# Interface mutations in a minibinder against a DNA repair methyltransferase

The target is the methylated-DNA--protein-cysteine methyltransferase of Methanothermobacter thermautotrophicus: MKQFECMYTLINIHEAETFKCMYTLMHPLIDIGVVWGDDGVTAIILLEGVKKYSNDSSPPMAIKKLLDSIRMFLDGCEVDFDLSVLDFGGCTEYQRRVLDVVSSIPRGSTLTYSEVAARAGGSPRSAAGALSRNPFPLVIPCHRVIRSDGNAGGYQGGVKLKKRLLEMEGVSLEGQ

The starting design is a minibinder of 94 residues: SRDFLRKLKKLLQLFKKARKRLKAGDPNVTENEVIALALQFIVAVIQTVGAAAGGRMTAKLYDAIREGASPKEIVQHGIDTAEDAIAELERRLQ

Structure prediction before any mutation:
Amino acid sequence: MKQFECMYTLINIHEAETFKCMYTLMHPLIDIGVVWGDDGVTAIILLEGVKKYSNDSSPPMAIKKLLDSIRMFLDGCEVDFDLSVLDFGGCTEYQRRVLDVVSSIPRGSTLTYSEVAARAGGSPRSAAGALSRNPFPLVIPCHRVIRSDGNAGGYQGGVKLKKRLLEMEGVSLEGQ
Amino acid sequence: SRDFLRKLKKLLQLFKKARKRLKAGDPNVTENEVIALALQFIVAVIQTVGAAAGGRMTAKLYDAIREGASPKEIVQHGIDTAEDAIAELERRLQ
């Protein structure tokens, strides 16, 4: 049996480039969507204010385990995410290097964009660009990358959510 | 890029197919299916052009989903968003 078996929907009609299965998780902090195909999770979507939806109560076991881990993370628990379920096929080699650096930032710690660039290569601006396209927010913790002046900087889920995630993890931002 | 333009055009056709099926009363085009299509479209844009530019390009569609717009309204916003993005990208590629 395929670990990530996916029941294609109305959007998967003809080609390998079609959209994939999705499941949504509702949480008081932020709602999220998990998107997957035959090769694993292809996206995590940060939602806000979206009406409650559930495609099916029975996602594949690997997806269910990831959803449980995300719930525990959002509840404030320290979680070691299983990155092997992620499909990085849409990432460039440079983006992958940036995401690898960021994945190593422990809870309660941060790096600046300059520090990420020093480890991954490129410039602070190119690292920021790669992180703005991060397919797996929360799981690859791009919220832990901040500006050198101590300002949070941008975030896919908005600056307010980024600050809440950092505060939940025990990080105080200069100039809060 | 030209690959992103092709992807946008394909996504536009998916929204147009959904609109046609909704007009025909197709029971397989549910509210959840329409929202899933729209959210996956938003993600594809963000993954291609980044959160800031992608967020601006898809703001109306995302707001419609968040505010509980009907399936027909969501699909129409998807079409409008894709057409605007295609026109803008074609203009820049000239």

The site combines hydrophobic strand residues of the target (Met22, Val35, Ile45, Leu47) with loops bearing aromatic (Phe19, Tyr53) and acidic side chains (Glu15, Glu17, Glu48). The binder's second helix lies across the strands, flanked by its first and third helices. All structures and effects on binding described here come from computation, not experiment. Each design is compared with the working design, the best so far, and residues are the binder's unless assigned to the target.

## 1. Leu14Tyr + Asn32Val + Gly68Trp

Leu14Tyr + Asn32Val + Gly68Trp leaves predicted affinity about the same. The binder adopts a different pose, in which Val32 meets target Tyr8, whereas Asn32 touched target Tyr53 and hydrogen-bonded to the backbone of target Ser54. New contacts may compensate: Tyr14 bonds to target Asn12, and Trp68 rests against target Tyr8 and Tyr53.

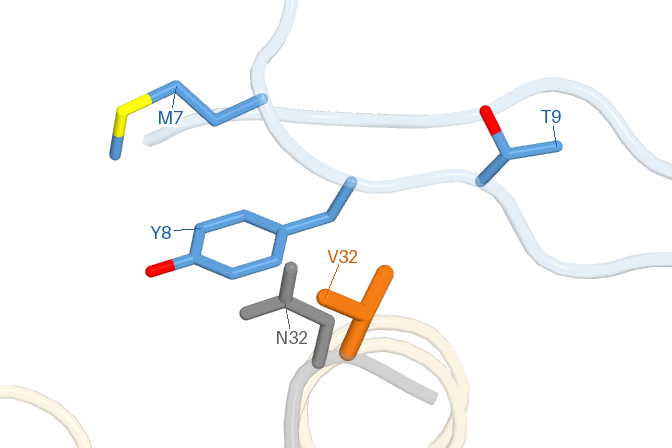
Asn32Val near target Met7, Tyr8 and Thr9 (blue), with the old side chain gray, the new one orange and the old binder superposed on the new pose. Dashes in these pictures mark polar contacts in a single prediction; the text counts only contacts that most of the models share.

## 2. Glu31Asp

Predicted affinity is essentially unchanged by Glu31Asp. The mutation shortens a second-helix side chain while keeping its charge, and neither acid makes steady contact with the target.

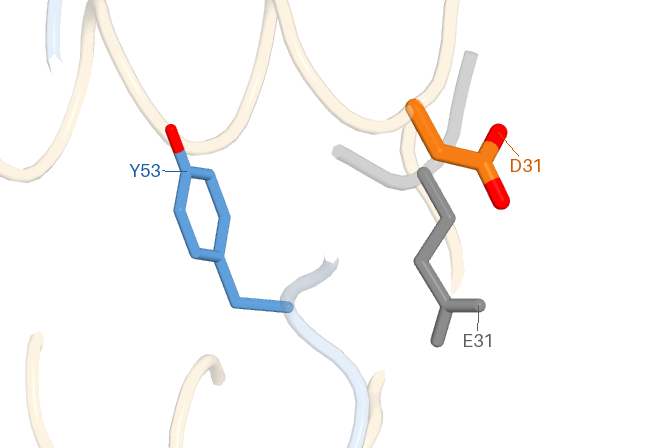
Glu31Asp beside target Tyr53.

## 3. Arg66Tyr

Arg66Tyr gives lower predicted affinity. Arg66, in the third helix, lies against target Glu48, where a flexible, positive side chain plausibly fits better than a ring. The mutant cannot be placed reliably, so its contacts are unknown.

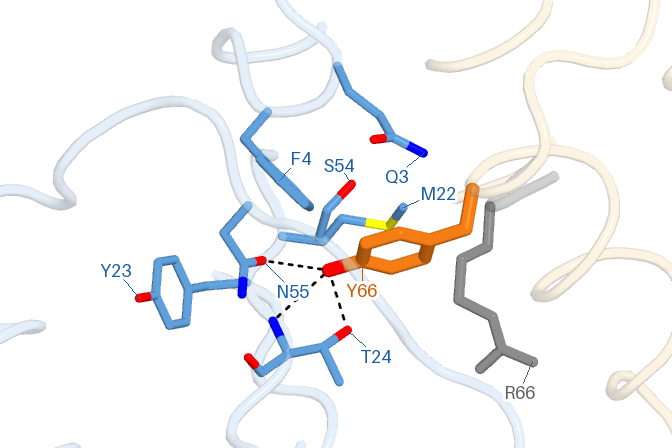
Arg66Tyr with target residues including Phe4, Tyr23 and Asn55, the old binder superposed on the new pose.

## 4. Val43Phe

With Val43Phe, predicted affinity holds level. The ring keeps valine's contact with target Ile45 and also reaches target Ala43 and Pro135. However, Gln47, one turn along the second helix, loses its hydrogen bond to the backbone of target Thr42, which may cancel the extra packing.

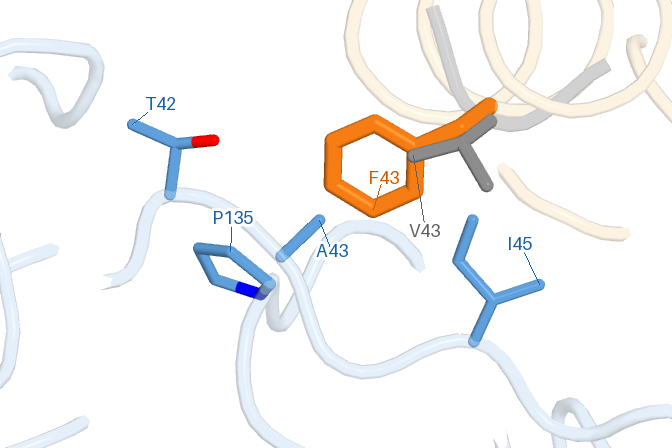
Val43Phe among target Thr42, Ala43, Ile45 and Pro135.

## 5. Gln40Met + Gly50Trp

Predicted affinity is far lower for Gln40Met + Gly50Trp. Gln40 touches target Val35 and hydrogen-bonds to the backbone of target Lys20, using an amide that methionine lacks. Tryptophan may also crowd the loop where Gly50 grazes target Ser132 and Arg133. No dependable pose emerges, and the two effects cannot be separated.

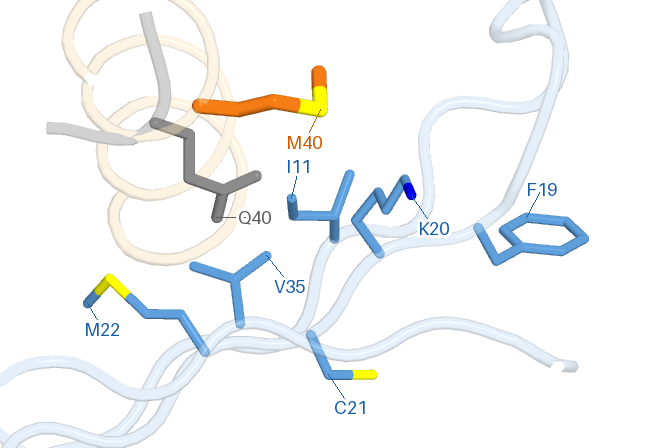
Gln40Met with target Phe19, Lys20 and Val35.

## 6. Gln47Ser + Arg66Asn

The pair Gln47Ser + Arg66Asn lowers predicted affinity. Gln47 bonds to the backbone of target Thr42 and leans on target Pro135, while Arg66 meets target Glu48. The shorter replacements may not span these gaps, although the new pose is too uncertain to tell.

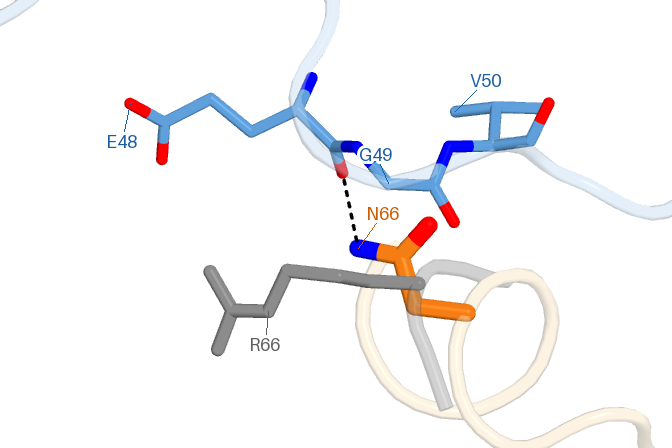
Arg66Asn near target Glu48, Gly49 and Val50.

## 7. Gln40Leu + Arg66Glu + Gly68His

Gln40Leu + Arg66Glu + Gly68His has much lower predicted affinity. Leucine cannot reproduce the bond to target Lys20, and glutamate could repel target Glu48; Gly68 had no steady contact to lose. Without a trustworthy pose, these explanations remain inferences.

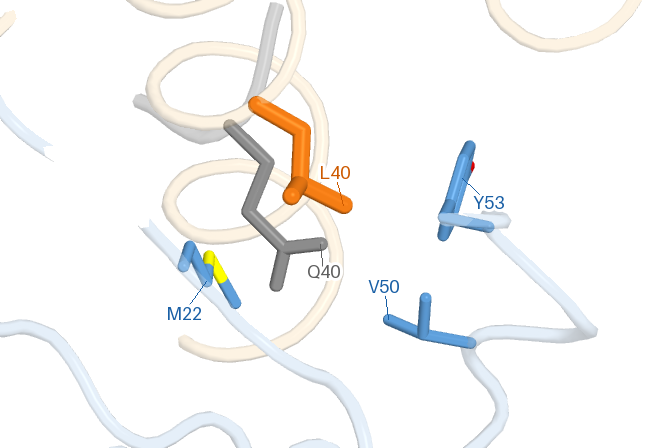
Gln40Leu with target Met22, Val50 and Tyr53, the old binder superposed on the new pose.

## 8. Lys10Glu

Lys10Glu has much higher predicted affinity and becomes the working design. In the first helix, lysine's salt bridge with target Glu17 gives way to a hydrogen bond with target Thr18. Elsewhere, Arg21 gains a bond to the backbone of target Leu10, and Asn32 settles against target Ser54. Charge alone would favor lysine beside this acidic loop, so the gain may reflect a wider adjustment of the interface.

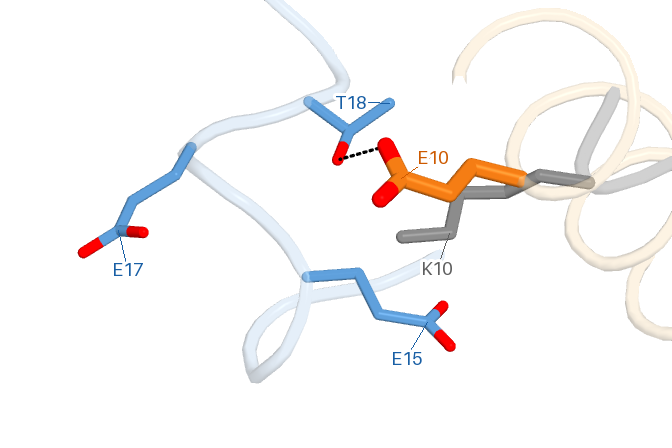
Lys10Glu beside target Glu15, Glu17 and Thr18.

## 9. Asp3Tyr + Asn28Glu

Asp3Tyr + Asn28Glu makes no appreciable difference to predicted affinity. Tyr3, unlike aspartate, reaches target Gly90, as Phe4 now does, and Glu28 firms up a marginal contact with target Leu10. Losses elsewhere, including the bond from Glu10 to target Thr18, may offset these additions.

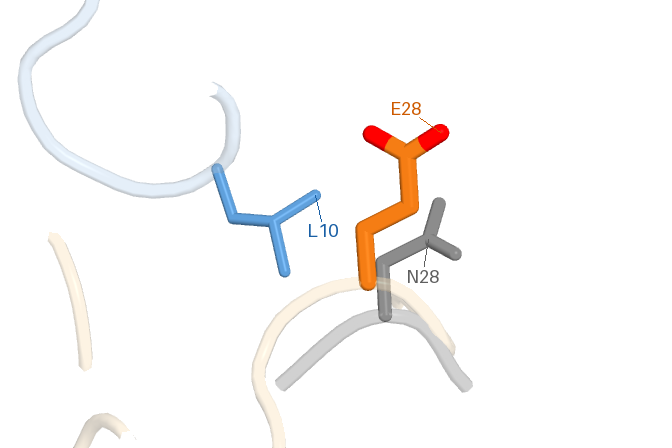
Asn28Glu next to target Leu10.

## 10. Glu31Ala + Ile35Met + Ala36Val

For Glu31Ala + Ile35Met + Ala36Val, predicted affinity is far lower. In the working design, Glu31 contacts target Lys52, Ile35 contacts target Lys52 and Tyr53, and Ala36 sits against target Phe19. Reshaping this stretch of the second helix probably spoils a close fit, but the mutant's placement is uncertain and no single mutation can be blamed.

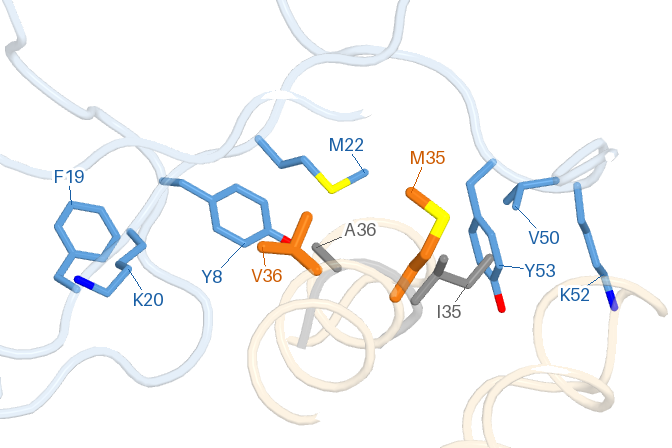
Ile35Met and Ala36Val with target Phe19, Lys52 and Tyr53.

## 11. Asp3Tyr + Val43Ala

Predicted affinity is higher with Asp3Tyr + Val43Ala, and both mutations are carried forward. Tyr3 and Phe4 gain contact with target Gly90, while Ala43 still touches target Ile45. A smaller residue may let the second helix seat more comfortably. Asp3Tyr brought no net gain in design 9, but its partner differed there, so neither mutation is isolated.

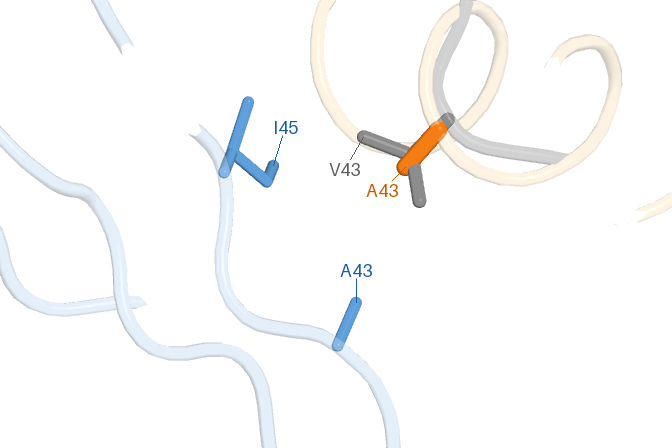
Val43Ala facing target Ala43 and Ile45.

## 12. Glu33Leu

Glu33Leu yields comparable predicted affinity. Glutamate only skims target Thr9, Leu10 and Phe19, whereas leucine nestles against these and target Ile11. The largely nonpolar patch seems to suit leucine, but Tyr3 and Phe4 leave target Gly90, and Tyr62 leaves target Val50.

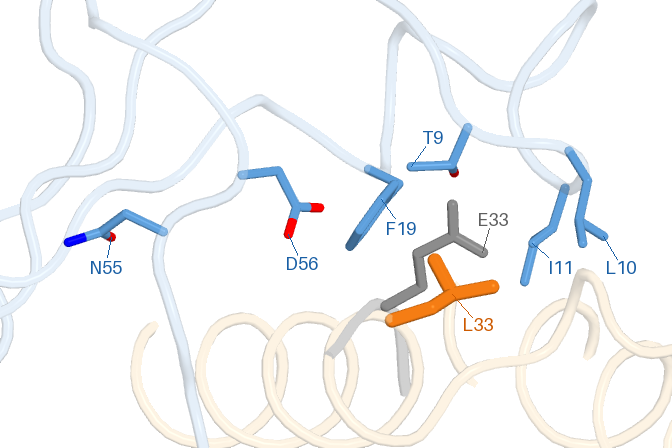
Glu33Leu among target Thr9, Leu10, Ile11 and Phe19.

## 13. Gln40Thr

Predicted affinity scarcely moves with Gln40Thr. Threonine gives up glutamine's contacts with target Lys20 and Val35 and lies against target Phe19, while the first helix gains contacts along the same target loop. The hydrogen bond from position 40 therefore appears replaceable, at least in this background.

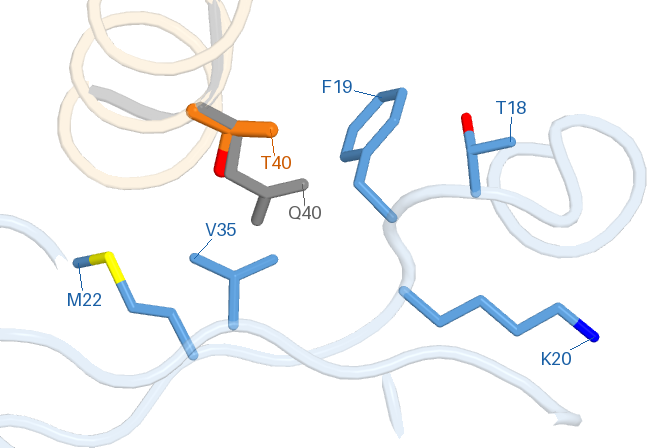
Gln40Thr with target Phe19, Lys20 and Val35.

## 14. Glu10Asn

Glu10Asn is about level with the working design in predicted affinity. The hydrogen bond moves from target Thr18 to target Glu17, suggesting that position 10 does not require a negative charge.

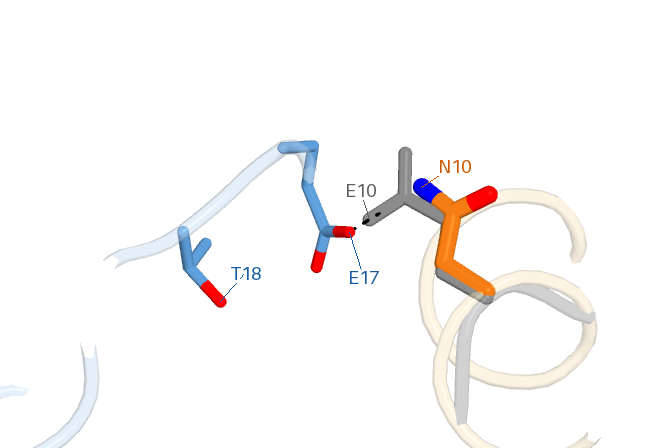
Glu10Asn beside target Glu17 and Thr18.

## 15. Arg21Ala + Arg66Ser

With Arg21Ala + Arg66Ser, predicted affinity is probably lower. Ala21 loses arginine's glancing contacts with target Leu10 and Asn12, while Ser66 preserves a hydrogen bond to the backbone of target Glu48. These modest changes do not clearly explain the result.

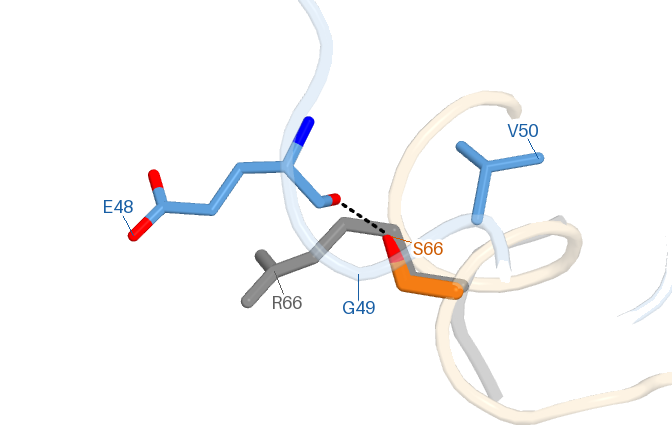
Arg66Ser near target Glu48, Gly49 and Val50.

## 16. Val49Phe

Val49Phe gives higher predicted affinity and joins the working design. At the end of the second helix, phenylalanine only brushes target Arg133, just as valine did. The benefit may be indirect, since Ile46 now rests on target Gln156.

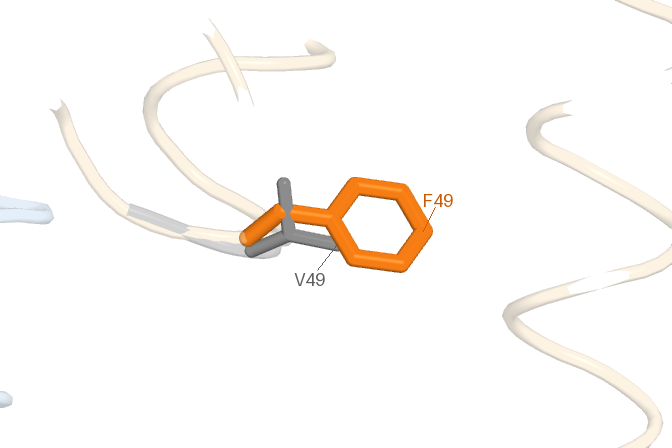
Val49Phe, with no target residue near enough to be drawn.

## 17. Arg21Leu + Gln47Tyr

Predicted affinity is lower for Arg21Leu + Gln47Tyr. Hydrogen bonds to the target backbone disappear, from Arg21 to target Ile11 and from Gln47 to target Thr42, and Ile46 leaves target Gln156. Leu21 hardly reaches target Leu10, and the packing of Tyr47 against target Gly90 and Pro135 apparently fails to compensate.

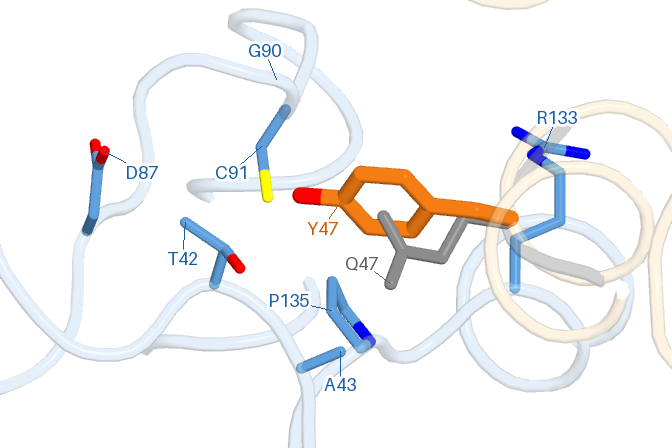
Gln47Tyr with target Thr42, Gly90 and Pro135.

## 18. Glu33Leu + Ile46Leu + Arg66Lys

Glu33Leu + Ile46Leu + Arg66Lys leaves predicted affinity much as it was. Leu33 adds target Tyr8 and Phe19 to glutamate's contact with target Leu10, but Leu46 loses target Gln156. Lys66 stays beside target Glu48 and Gly49 without arginine's backbone hydrogen bond. Gains and losses may balance.

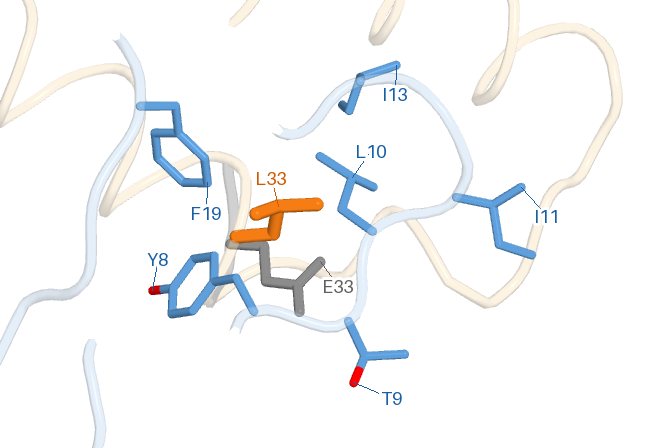
Glu33Leu among target Tyr8, Leu10 and Phe19.

## 19. Phe4His + Leu11Phe + Glu33Leu

Predicted affinity is slightly higher with Phe4His + Leu11Phe + Glu33Leu, and all three are kept. His4 has less contact with target Gly90, and position 11 still has no steady partner. Residue 33 shifts from target Leu10 to target Phe19, which Leu14, Ala36 and Leu37 now also contact. This nonpolar cluster may explain the small gain, though no single mutation can be credited.

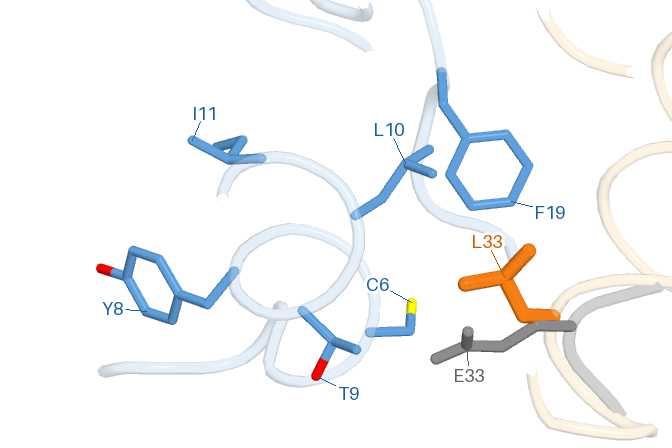
Glu33Leu with target Leu10, Ile11 and Phe19.

## What the predictions favor

Design 19 is the best overall, with far higher predicted affinity than the start. It carries Asp3Tyr + Phe4His + Lys10Glu + Leu11Phe + Glu33Leu + Val43Ala + Val49Phe.

Its sequence is: SRYHLRKLKEFLQLFKKARKRLKAGDPNVTENLVIALALQFIAAVIQTFGAAAGGRMTAKLYDAIREGASPKEIVQHGIDTAEDAIAELERRLQ

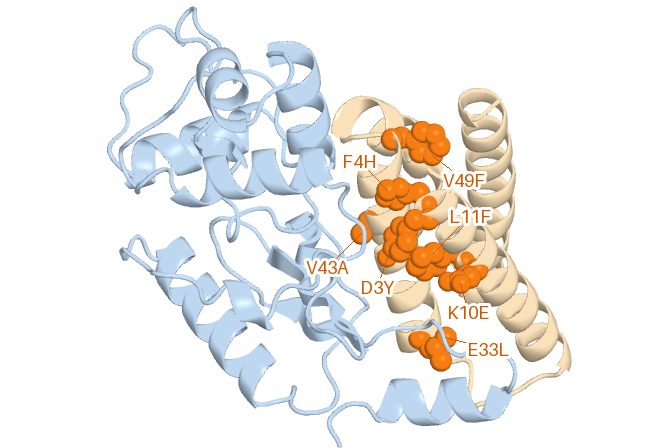
The final complex, with the target pale blue, the binder pale orange and side chains that differ from the start as orange spheres.

The predictions favor an interface carried by a closely fitting, mostly nonpolar face of the second helix. Leu33, Ala36 and Leu37 gather around target Phe19, Ile35 meets target Tyr53, and Leu39 covers target Met22, Leu47 and Val50. Alanine suffices at position 43, and phenylalanine is preferred to valine at 49. Around this core, the polar groups of Asn32, Gln40, Gln47 and Tyr62 bond to the target backbone, although threonine is tolerated at 40.

On the flanks, the predictions favor glutamate or asparagine over lysine at position 10, and arginine, or perhaps lysine, over tyrosine at 66. They also discourage reshaping positions 31, 35 and 36 together, placing methionine or leucine at 40, and replacing Gln47, though these cautions rest on combined mutations. Extra contacts alone often leave predicted affinity unchanged, so each is best weighed against what it displaces elsewhere.